User: The target is the bacterial small ribosomal subunit protein bS16.

Target sequence: MVKIRLKRMGKKRKPFYHVVVADARTARDGKIIDKVGTYDPMTTPSTINIDLEKVTTWIKNGAKPTETAKKLIDIAEKAGK

Starting antibody Fv, numbered sequentially along each chain: VH: EVQLVESGGGLIQPGGSLRLSCVVSGFTVSSYEMSWIRQAPGKGLEWVSVIYRVGITYYADSVKGRFTISRDSSQNTLYLQMNSLRAEDTAVYYCARGPSRFDAWGQGTLVTVSS VL: DIQMTQSPSPLSASVGDRVTITCQASQDIGNDLNWYQQKPGKAPKLLIHDTSKLQAGVPSRFSGSGSGTDFTFTISSLQPEDIATYYCQQHSYVPPTFGGGTKVEIK

The two are predicted to dock like this:
Amino acid sequence: MVKIRLKRMGKKRKPFYHVVVADARTARDGKIIDKVGTYDPMTTPSTINIDLEKVTTWIKNGAKPTETAKKLIDIAEKAGK
Amino acid sequence: EVQLVESGGGLIQPGGSLRLSCVVSGFTVSSYEMSWIRQAPGKGLEWVSVIYRVGITYYADSVKGRFTISRDSSQNTLYLQMNSLRAEDTAVYYCARGPSRFDAWGQGTLVTVSS
Amino acid sequence: DIQMTQSPSPLSASVGDRVTITCQASQDIGNDLNWYQQKPGKAPKLLIHDTSKLQAGVPSRFSGSGSGTDFTFTISSLQPEDIATYYCQQHSYVPPTFGGGTKVEIK
């Protein structure tokens, strides 16, 4: 099963996230299949960059977003409207 | 026109529970990272918890496992559920907008934990 | 956790004086330092973010400088309405942490 999830990157103490596609059986720090965006919660306002075409394609092909990834995708879709 | 209003504070015995509320106006609570920050009487400021736009939460070590931050977008309200309260939790509790740059604050609600 | 040490505390000064408050971080925090003003019975108010950037509506007599571990907050000419406690706060690391505060009083 392939998931779309947030992977914490950058300095250990200052959060920054990649939005990645990975096999659900892979450890959190394991191989990723694709990178589809970024989330920086520490900027004012927070910075969200999502490649919605990639995300749509992966979901069509059976990828399942986590709850946090789904919220991020929803925010990016509303901004595109 | 940004406004944050806390409520739910009061006097409680050790081991008790309280839920604090923070009703916001002038912005949508789920569109910002939101924090709770507390100040013991006559003391300085201590960050307590944050909820990010995407629902990720973090807690100060002193409250982890006892406090839960949450929000309700339909009520435009931020919450802090406080369980297993201790005397050292006595403070004015502020809600604040931001994870790091706290650019809007409520007026606070007092929680007193005493026998 | 990053400890933030403010000095002096308290501070007494006269109207018109230049007031300087220092803040020292226990580790390098780059420029990730904010300054807040808190008047008695009120919530804190953000004055300066990221070392030196004034919030909108904040008078130009307030300024900040520094980097790394050593930071300075200055009121160029103290006014009666500036009586308050001032806090520094780092945001380079989670949890964000505050200094102990500097209470500014009029002589």

Advisor: All structures and binding effects here come from computation rather than measurement.

User: What does heavy-chain Y52S/R53T do in the first trial?

Advisor: In CDR-H2, Y52 rests against target P15 and P41, while R53 hydrogen-bonds to target S46 and lies against I75. The pair is computed to be strongly unfavorable, so the starting design remains the reference. No reliable pose emerges, though these small polar side chains probably give up useful nonpolar surface.

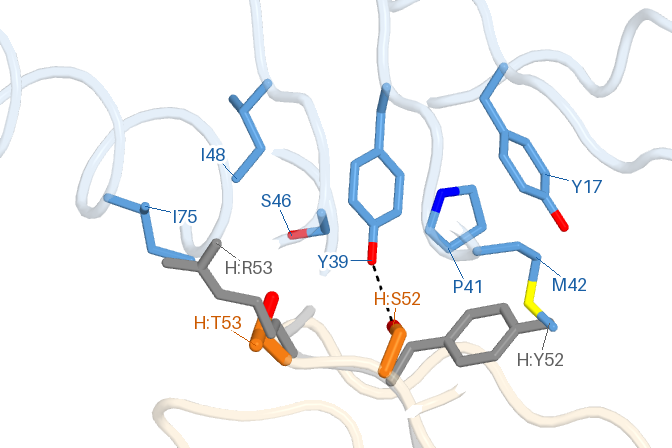
Heavy-chain Y52S/R53T near target Y39, P41, S46 and I75, with old side chains gray, new ones orange and target residues blue. These views use one predicted model apiece and draw its polar contacts as dashes; only those that persist from model to model count as bonds in the text.

User: What about heavy-chain R53Y/Y58V?

Advisor: Besides R53, this replaces CDR-H2's Y58, which hydrogen-bonds to target strand residues R8 and Y17. Predicted binding diminishes sharply, and the reference stays. The pose is uncertain, but valine cannot make those bonds, which may be part of the cost.

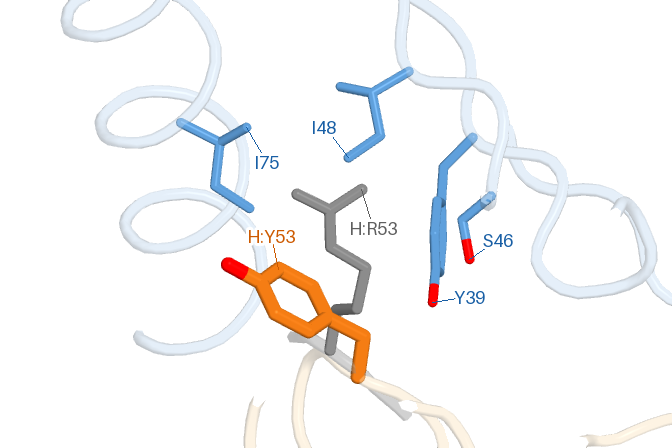
Heavy-chain R53Y with target Y39, S46, I48 and I75.

User: And heavy-chain R53L/V54R/G55S?

Advisor: Next to R53, V54 nestles among target Y39 and helix residues T68, K71 and L72, while G55 has no lasting contact. The modelled interface deteriorates badly, and the trio is dropped. The antibody cannot be placed confidently. A long, positive arginine may fit poorly beside target L72 and K71, but its effect is not isolated.

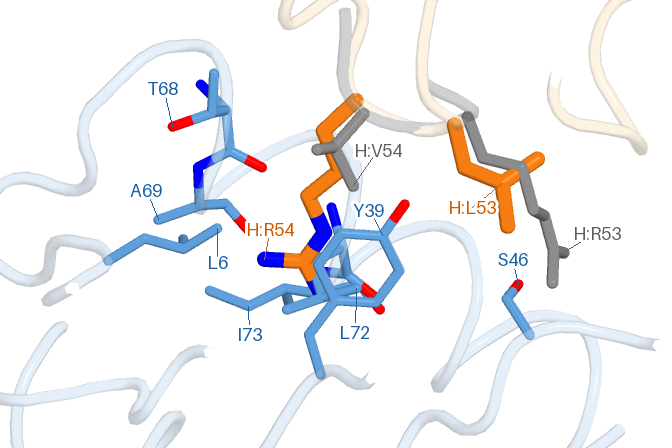
Heavy-chain V54R and R53L, laid onto the reference pose, near target Y39, T68 and L72.

User: How does heavy-chain Y52W/S100D fare?

Advisor: Y52 sits against target P15 and P41, and S100 in CDR-H3 only grazes target M42. This is computed to be highly unfavorable, leaving the reference unchanged. With no dependable pose, I can only suggest that tryptophan crowds the prolines or that aspartate's charge is poorly accommodated.

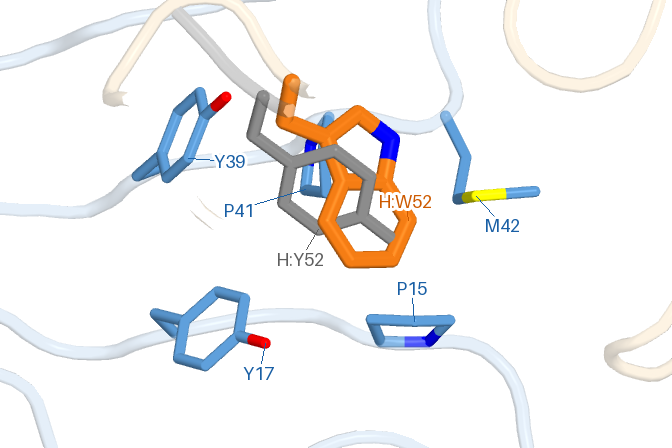
Heavy-chain Y52W with target P15, Y17, Y39, P41 and M42.

User: Next is heavy-chain Y52L with light-chain V94L.

Advisor: Heavy-chain Y52 and light-chain V94, in CDR-L3, both touch target P15, and the tyrosine also meets P41. The pair is predicted to boost binding and becomes the reference. Heavy-chain L52 keeps the P41 contact, and heavy-chain I56 now reaches target T68. Light-chain L94 holds P15 and forms a main-chain hydrogen bond with target R13. Leucines plausibly fit this proline-bearing surface well, though the two share the credit.

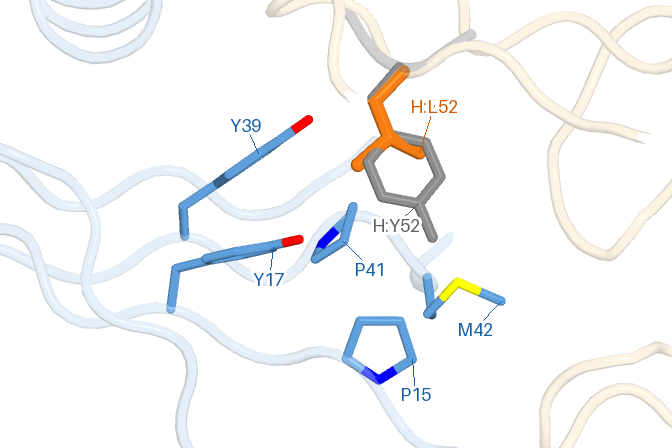
Heavy-chain Y52L with target P15, Y17, Y39, P41 and M42.

User: What happens with heavy-chain R101N and light-chain L94E?

Advisor: Heavy-chain R101, in CDR-H3, leans on target T44, and light-chain L94 has its new hold on target R13 and P15. The modelled interface deteriorates, so neither is kept. N101 hardly reaches T44. E94 gains a salt bridge to target R8 but loses leucine's contacts, and light-chain H91 bonds to target K14. The polar gains apparently do not repay the lost packing.

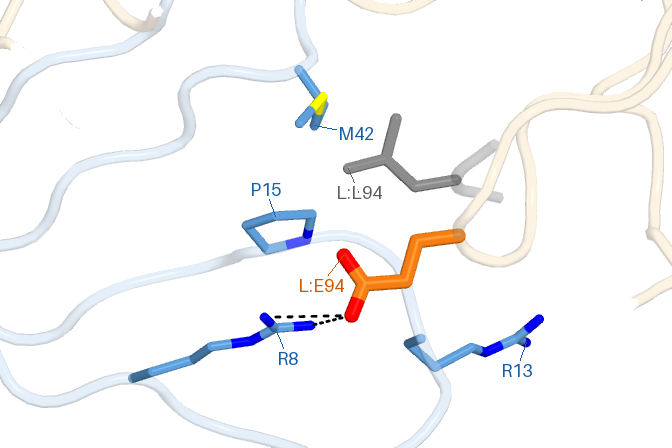
Light-chain L94E with target R8, R13, P15 and M42.

User: And heavy-chain R53F/P99A with light-chain Y93T?

Advisor: Heavy-chain R53 contacts target S46 and I75, and P99 in CDR-H3 touches target M42. Light-chain Y93 lies along target R13 and K14. The combination is predicted to diminish binding greatly and is discarded. F53 meets target K71, L72 and I75, but A99 only brushes P41 and M42, and T93 retains just R13. Thinner coverage of the target's loops may outweigh the added helix contact.

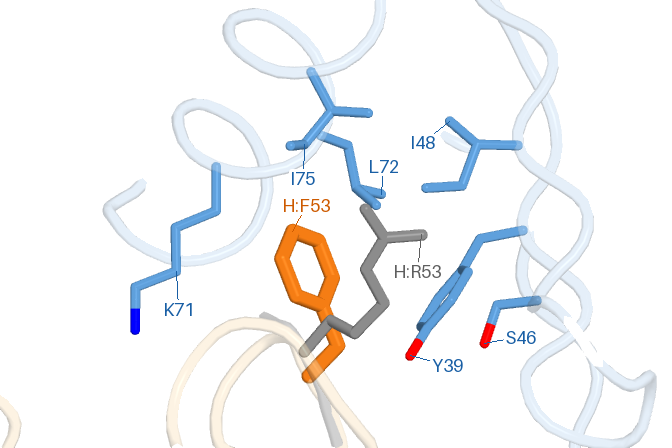
Heavy-chain R53F with target S46, K71, L72 and I75.

User: What does heavy-chain V54A with light-chain P96F give?

Advisor: Heavy-chain V54 sits between target Y39 and the helix, and light-chain P96, in CDR-L3, has no consistent contact. The pair is computed to be favorable and forms the new reference. A54 touches target Y39 and L72, and its backbone hydrogen-bonds to Y39. F96 reaches target K14 and M42, although light-chain L94 loses its main-chain bond to R13. Alanine may let CDR-H2 settle closer while phenylalanine fills unused space, but their effects cannot be separated.

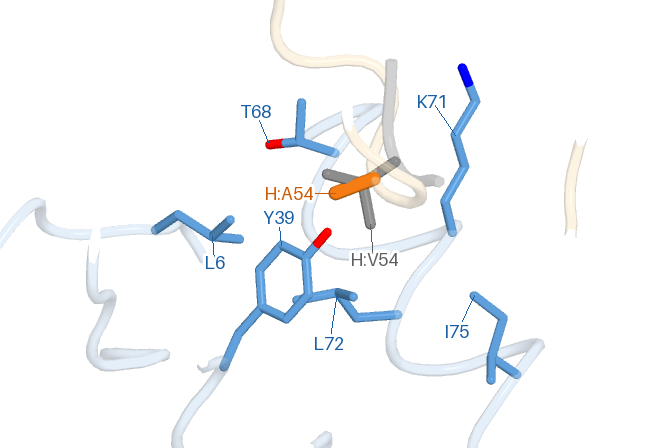
Heavy-chain V54A with target Y39, T68, K71 and L72.

User: Now take heavy-chain E33R/G55Y with light-chain F96Y.

Advisor: Heavy-chain E33, in CDR-H1, hydrogen-bonds to target Y39 and touches P41, while G55 skims target K71. Light-chain F96 lies against target K14 and M42. Predicted binding falls steeply, and the reference stands. No trustworthy pose results. Reversing the charge at heavy-chain 33 could disrupt the Y39 bond, though either new tyrosine might also interfere.

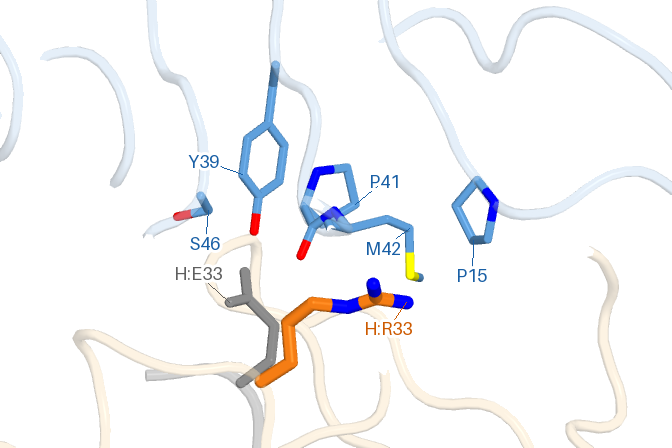
Heavy-chain E33R, laid onto the reference pose, near target Y39, P41 and S46.

User: How about heavy-chain G55T with light-chain L94N?

Advisor: Heavy-chain G55 is just within reach of target K71, and light-chain L94 covers target P15. These mutations are computed to be very unfavorable and are not retained. T55 presses on K71, but heavy-chain A54 loses its backbone bond to target Y39, and N94 makes only glancing contacts. The loop may need glycine's flexibility, and P15 probably prefers a nonpolar partner.

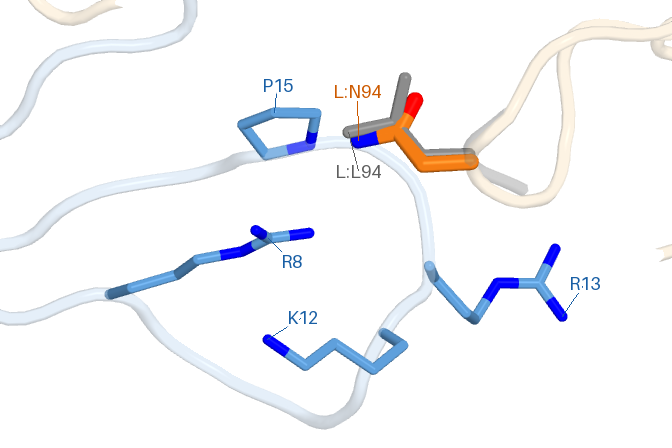
Light-chain L94N with target R8, K12, R13 and P15.

User: And heavy-chain R53W with light-chain Y93K?

Advisor: Heavy-chain R53 now bonds to target Y39 through its backbone, besides contacting S46 and I75. Light-chain Y93 rests on target K12 and R13. The modelled interface deteriorates severely, so the reference holds. The pose is too uncertain to read, but tryptophan may be too bulky, and lysine would face an already positive loop.

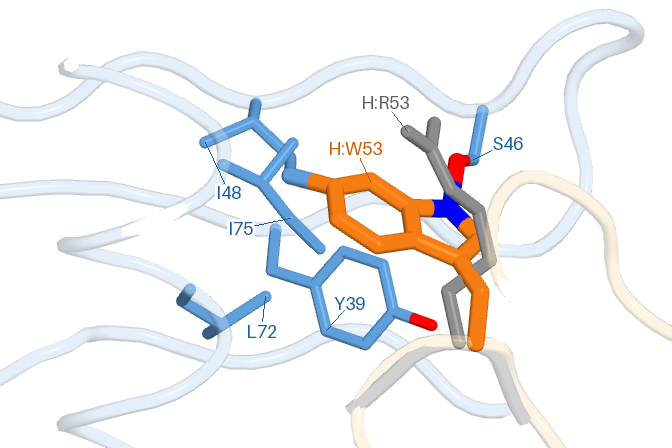
Heavy-chain R53W with target Y39, S46, I48, L72 and I75.

User: What about heavy-chain R53L with light-chain H91Y/F96D?

Advisor: Heavy-chain R53 spans target Y39, S46 and I75. Light-chain H91 hydrogen-bonds to target K14, and F96 touches K14 and M42. This set is predicted to diminish binding substantially and is set aside. L53 keeps the backbone bond and lies against target Y39, I48 and I75. However, Y91 scarcely meets M42, and D96 has no stable contact. The lost light-chain grip is the likelier cause.

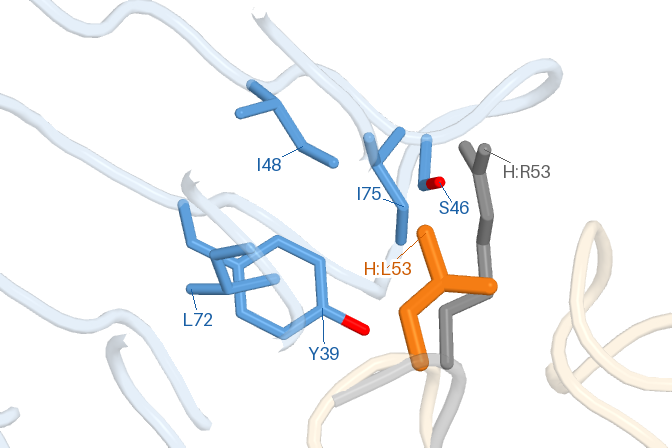
Heavy-chain R53L with target Y39, S46, I48 and I75.

User: What comes of heavy-chain R53L/I56V with light-chain Y93S?

Advisor: Along with heavy-chain R53, this changes I56, which touches target Y17 and T68, and light-chain Y93, which covers target K12 and R13. The result is computed to be unfavorable, and the reference is unchanged. L53 again sits against target Y39 and I75, but V56 and S93 are left with faint contacts. Shortening these two probably costs packing.

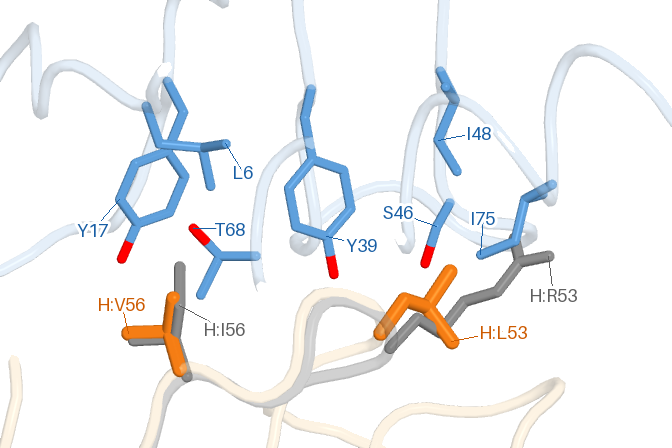
Heavy-chain R53L and I56V with target Y17, Y39, T68 and I75.

User: And heavy-chain R53L/P99F with light-chain Y93E?

Advisor: Heavy-chain R53 contacts target Y39, S46 and I75, P99 touches target M42, and light-chain Y93 lies on target K12 and R13. The modelled interface improves, making this the reference. L53 packs against Y39 and I75 and keeps its backbone bond, while heavy-chain E33 takes over bonding to S46. F99 spreads across target P15, P41 and M42. E93 lies along R13 and K14, where negative charge should suit, although no salt bridge appears. Since R53L also occurs in unfavorable trials, its partners here probably matter.

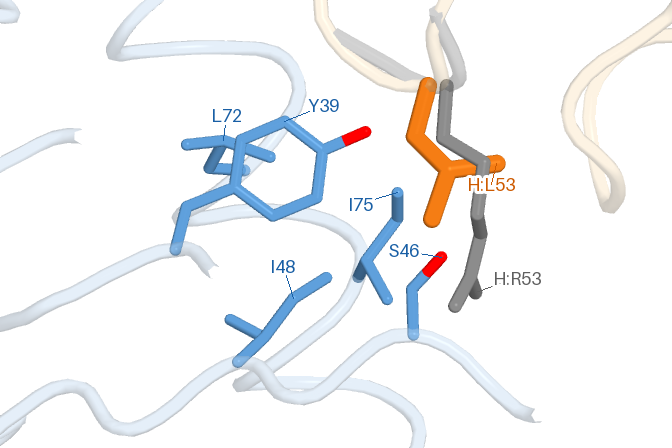
Heavy-chain R53L with target Y39, S46, L72 and I75.

User: What does heavy-chain L52N/I56V/Y58K do?

Advisor: L52 touches target Y39 and P41, I56 meets target Y17, and Y58 bonds to target R8 and Y17 while touching P15. Predicted binding diminishes greatly, so these are dropped. N52 loses P41, V56 makes only marginal contact, and K58 trades tyrosine's bonds for a positive charge near R8. Lost packing and repulsion probably both contribute.

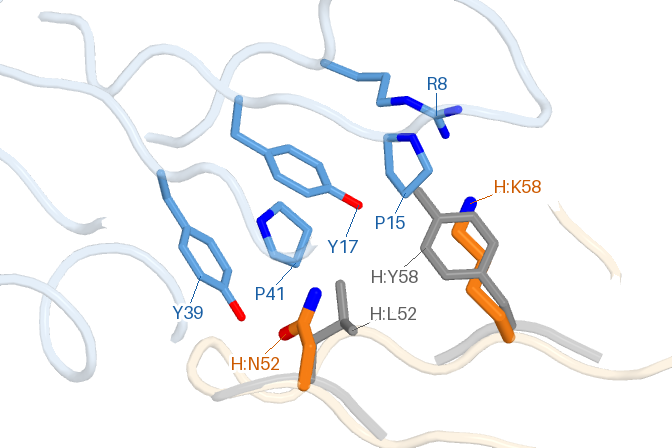
Heavy-chain Y58K and L52N with target R8, P15, Y17, Y39 and P41.

User: Which design is best overall?

Advisor: The best carries heavy-chain Y52L/R53L/V54A/P99F and light-chain Y93E/V94L/P96F. It is predicted to bind far better than the start, with a confidently modelled interface.

Its sequence is: VH: EVQLVESGGGLIQPGGSLRLSCVVSGFTVSSYEMSWIRQAPGKGLEWVSVILLAGITYYADSVKGRFTISRDSSQNTLYLQMNSLRAEDTAVYYCARGFSRFDAWGQGTLVTVSS VL: DIQMTQSPSPLSASVGDRVTITCQASQDIGNDLNWYQQKPGKAPKLLIHDTSKLQAGVPSRFSGSGSGTDFTFTISSLQPEDIATYYCQQHSELPFTFGGGTKVEIK

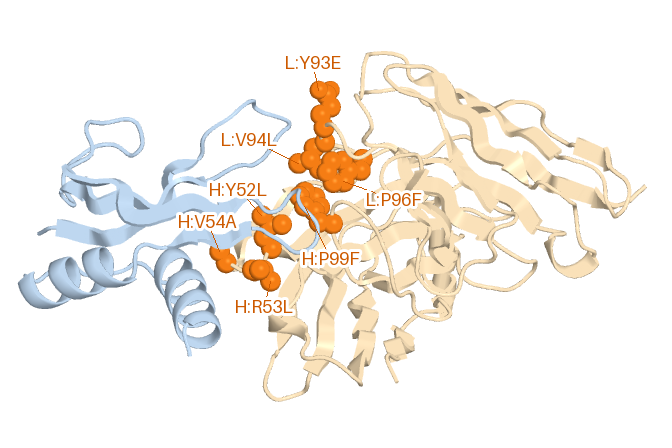
The final complex, with the target pale blue, the antibody pale orange and side chains that differ from the start as orange spheres.

User: What does this target want from a binder?

Advisor: Every trial combines mutations, so individual preferences are inferences. The predictions favor nonpolar coverage of target P15, P41 and M42, shared among leucines at heavy-chain 52 and light-chain 94 and phenylalanines at heavy-chain 99 and light-chain 96. Around target Y39 and the helix, they favor heavy-chain L53, a small A54 and glycine at 55, with I56 long enough to reach target Y17.

The favored polar anchors are heavy-chain E33, bonding to target Y39 and S46, and heavy-chain Y58, bonding to target R8 and Y17. The target's R13 and K14 take hydrogen bonds from light-chain L94's backbone and S92, respectively, and appear to suit acidic neighbors, with light-chain E93 alongside and D1 forming a salt bridge to R13.

The predictions argue against aromatic rings at heavy-chain 53, positive charge near target R8, R13 or K71, and shrinking heavy-chain 56 or 99. They also disfavor polar replacements for the nonpolar residues covering the target's prolines and M42, even when a salt bridge is gained.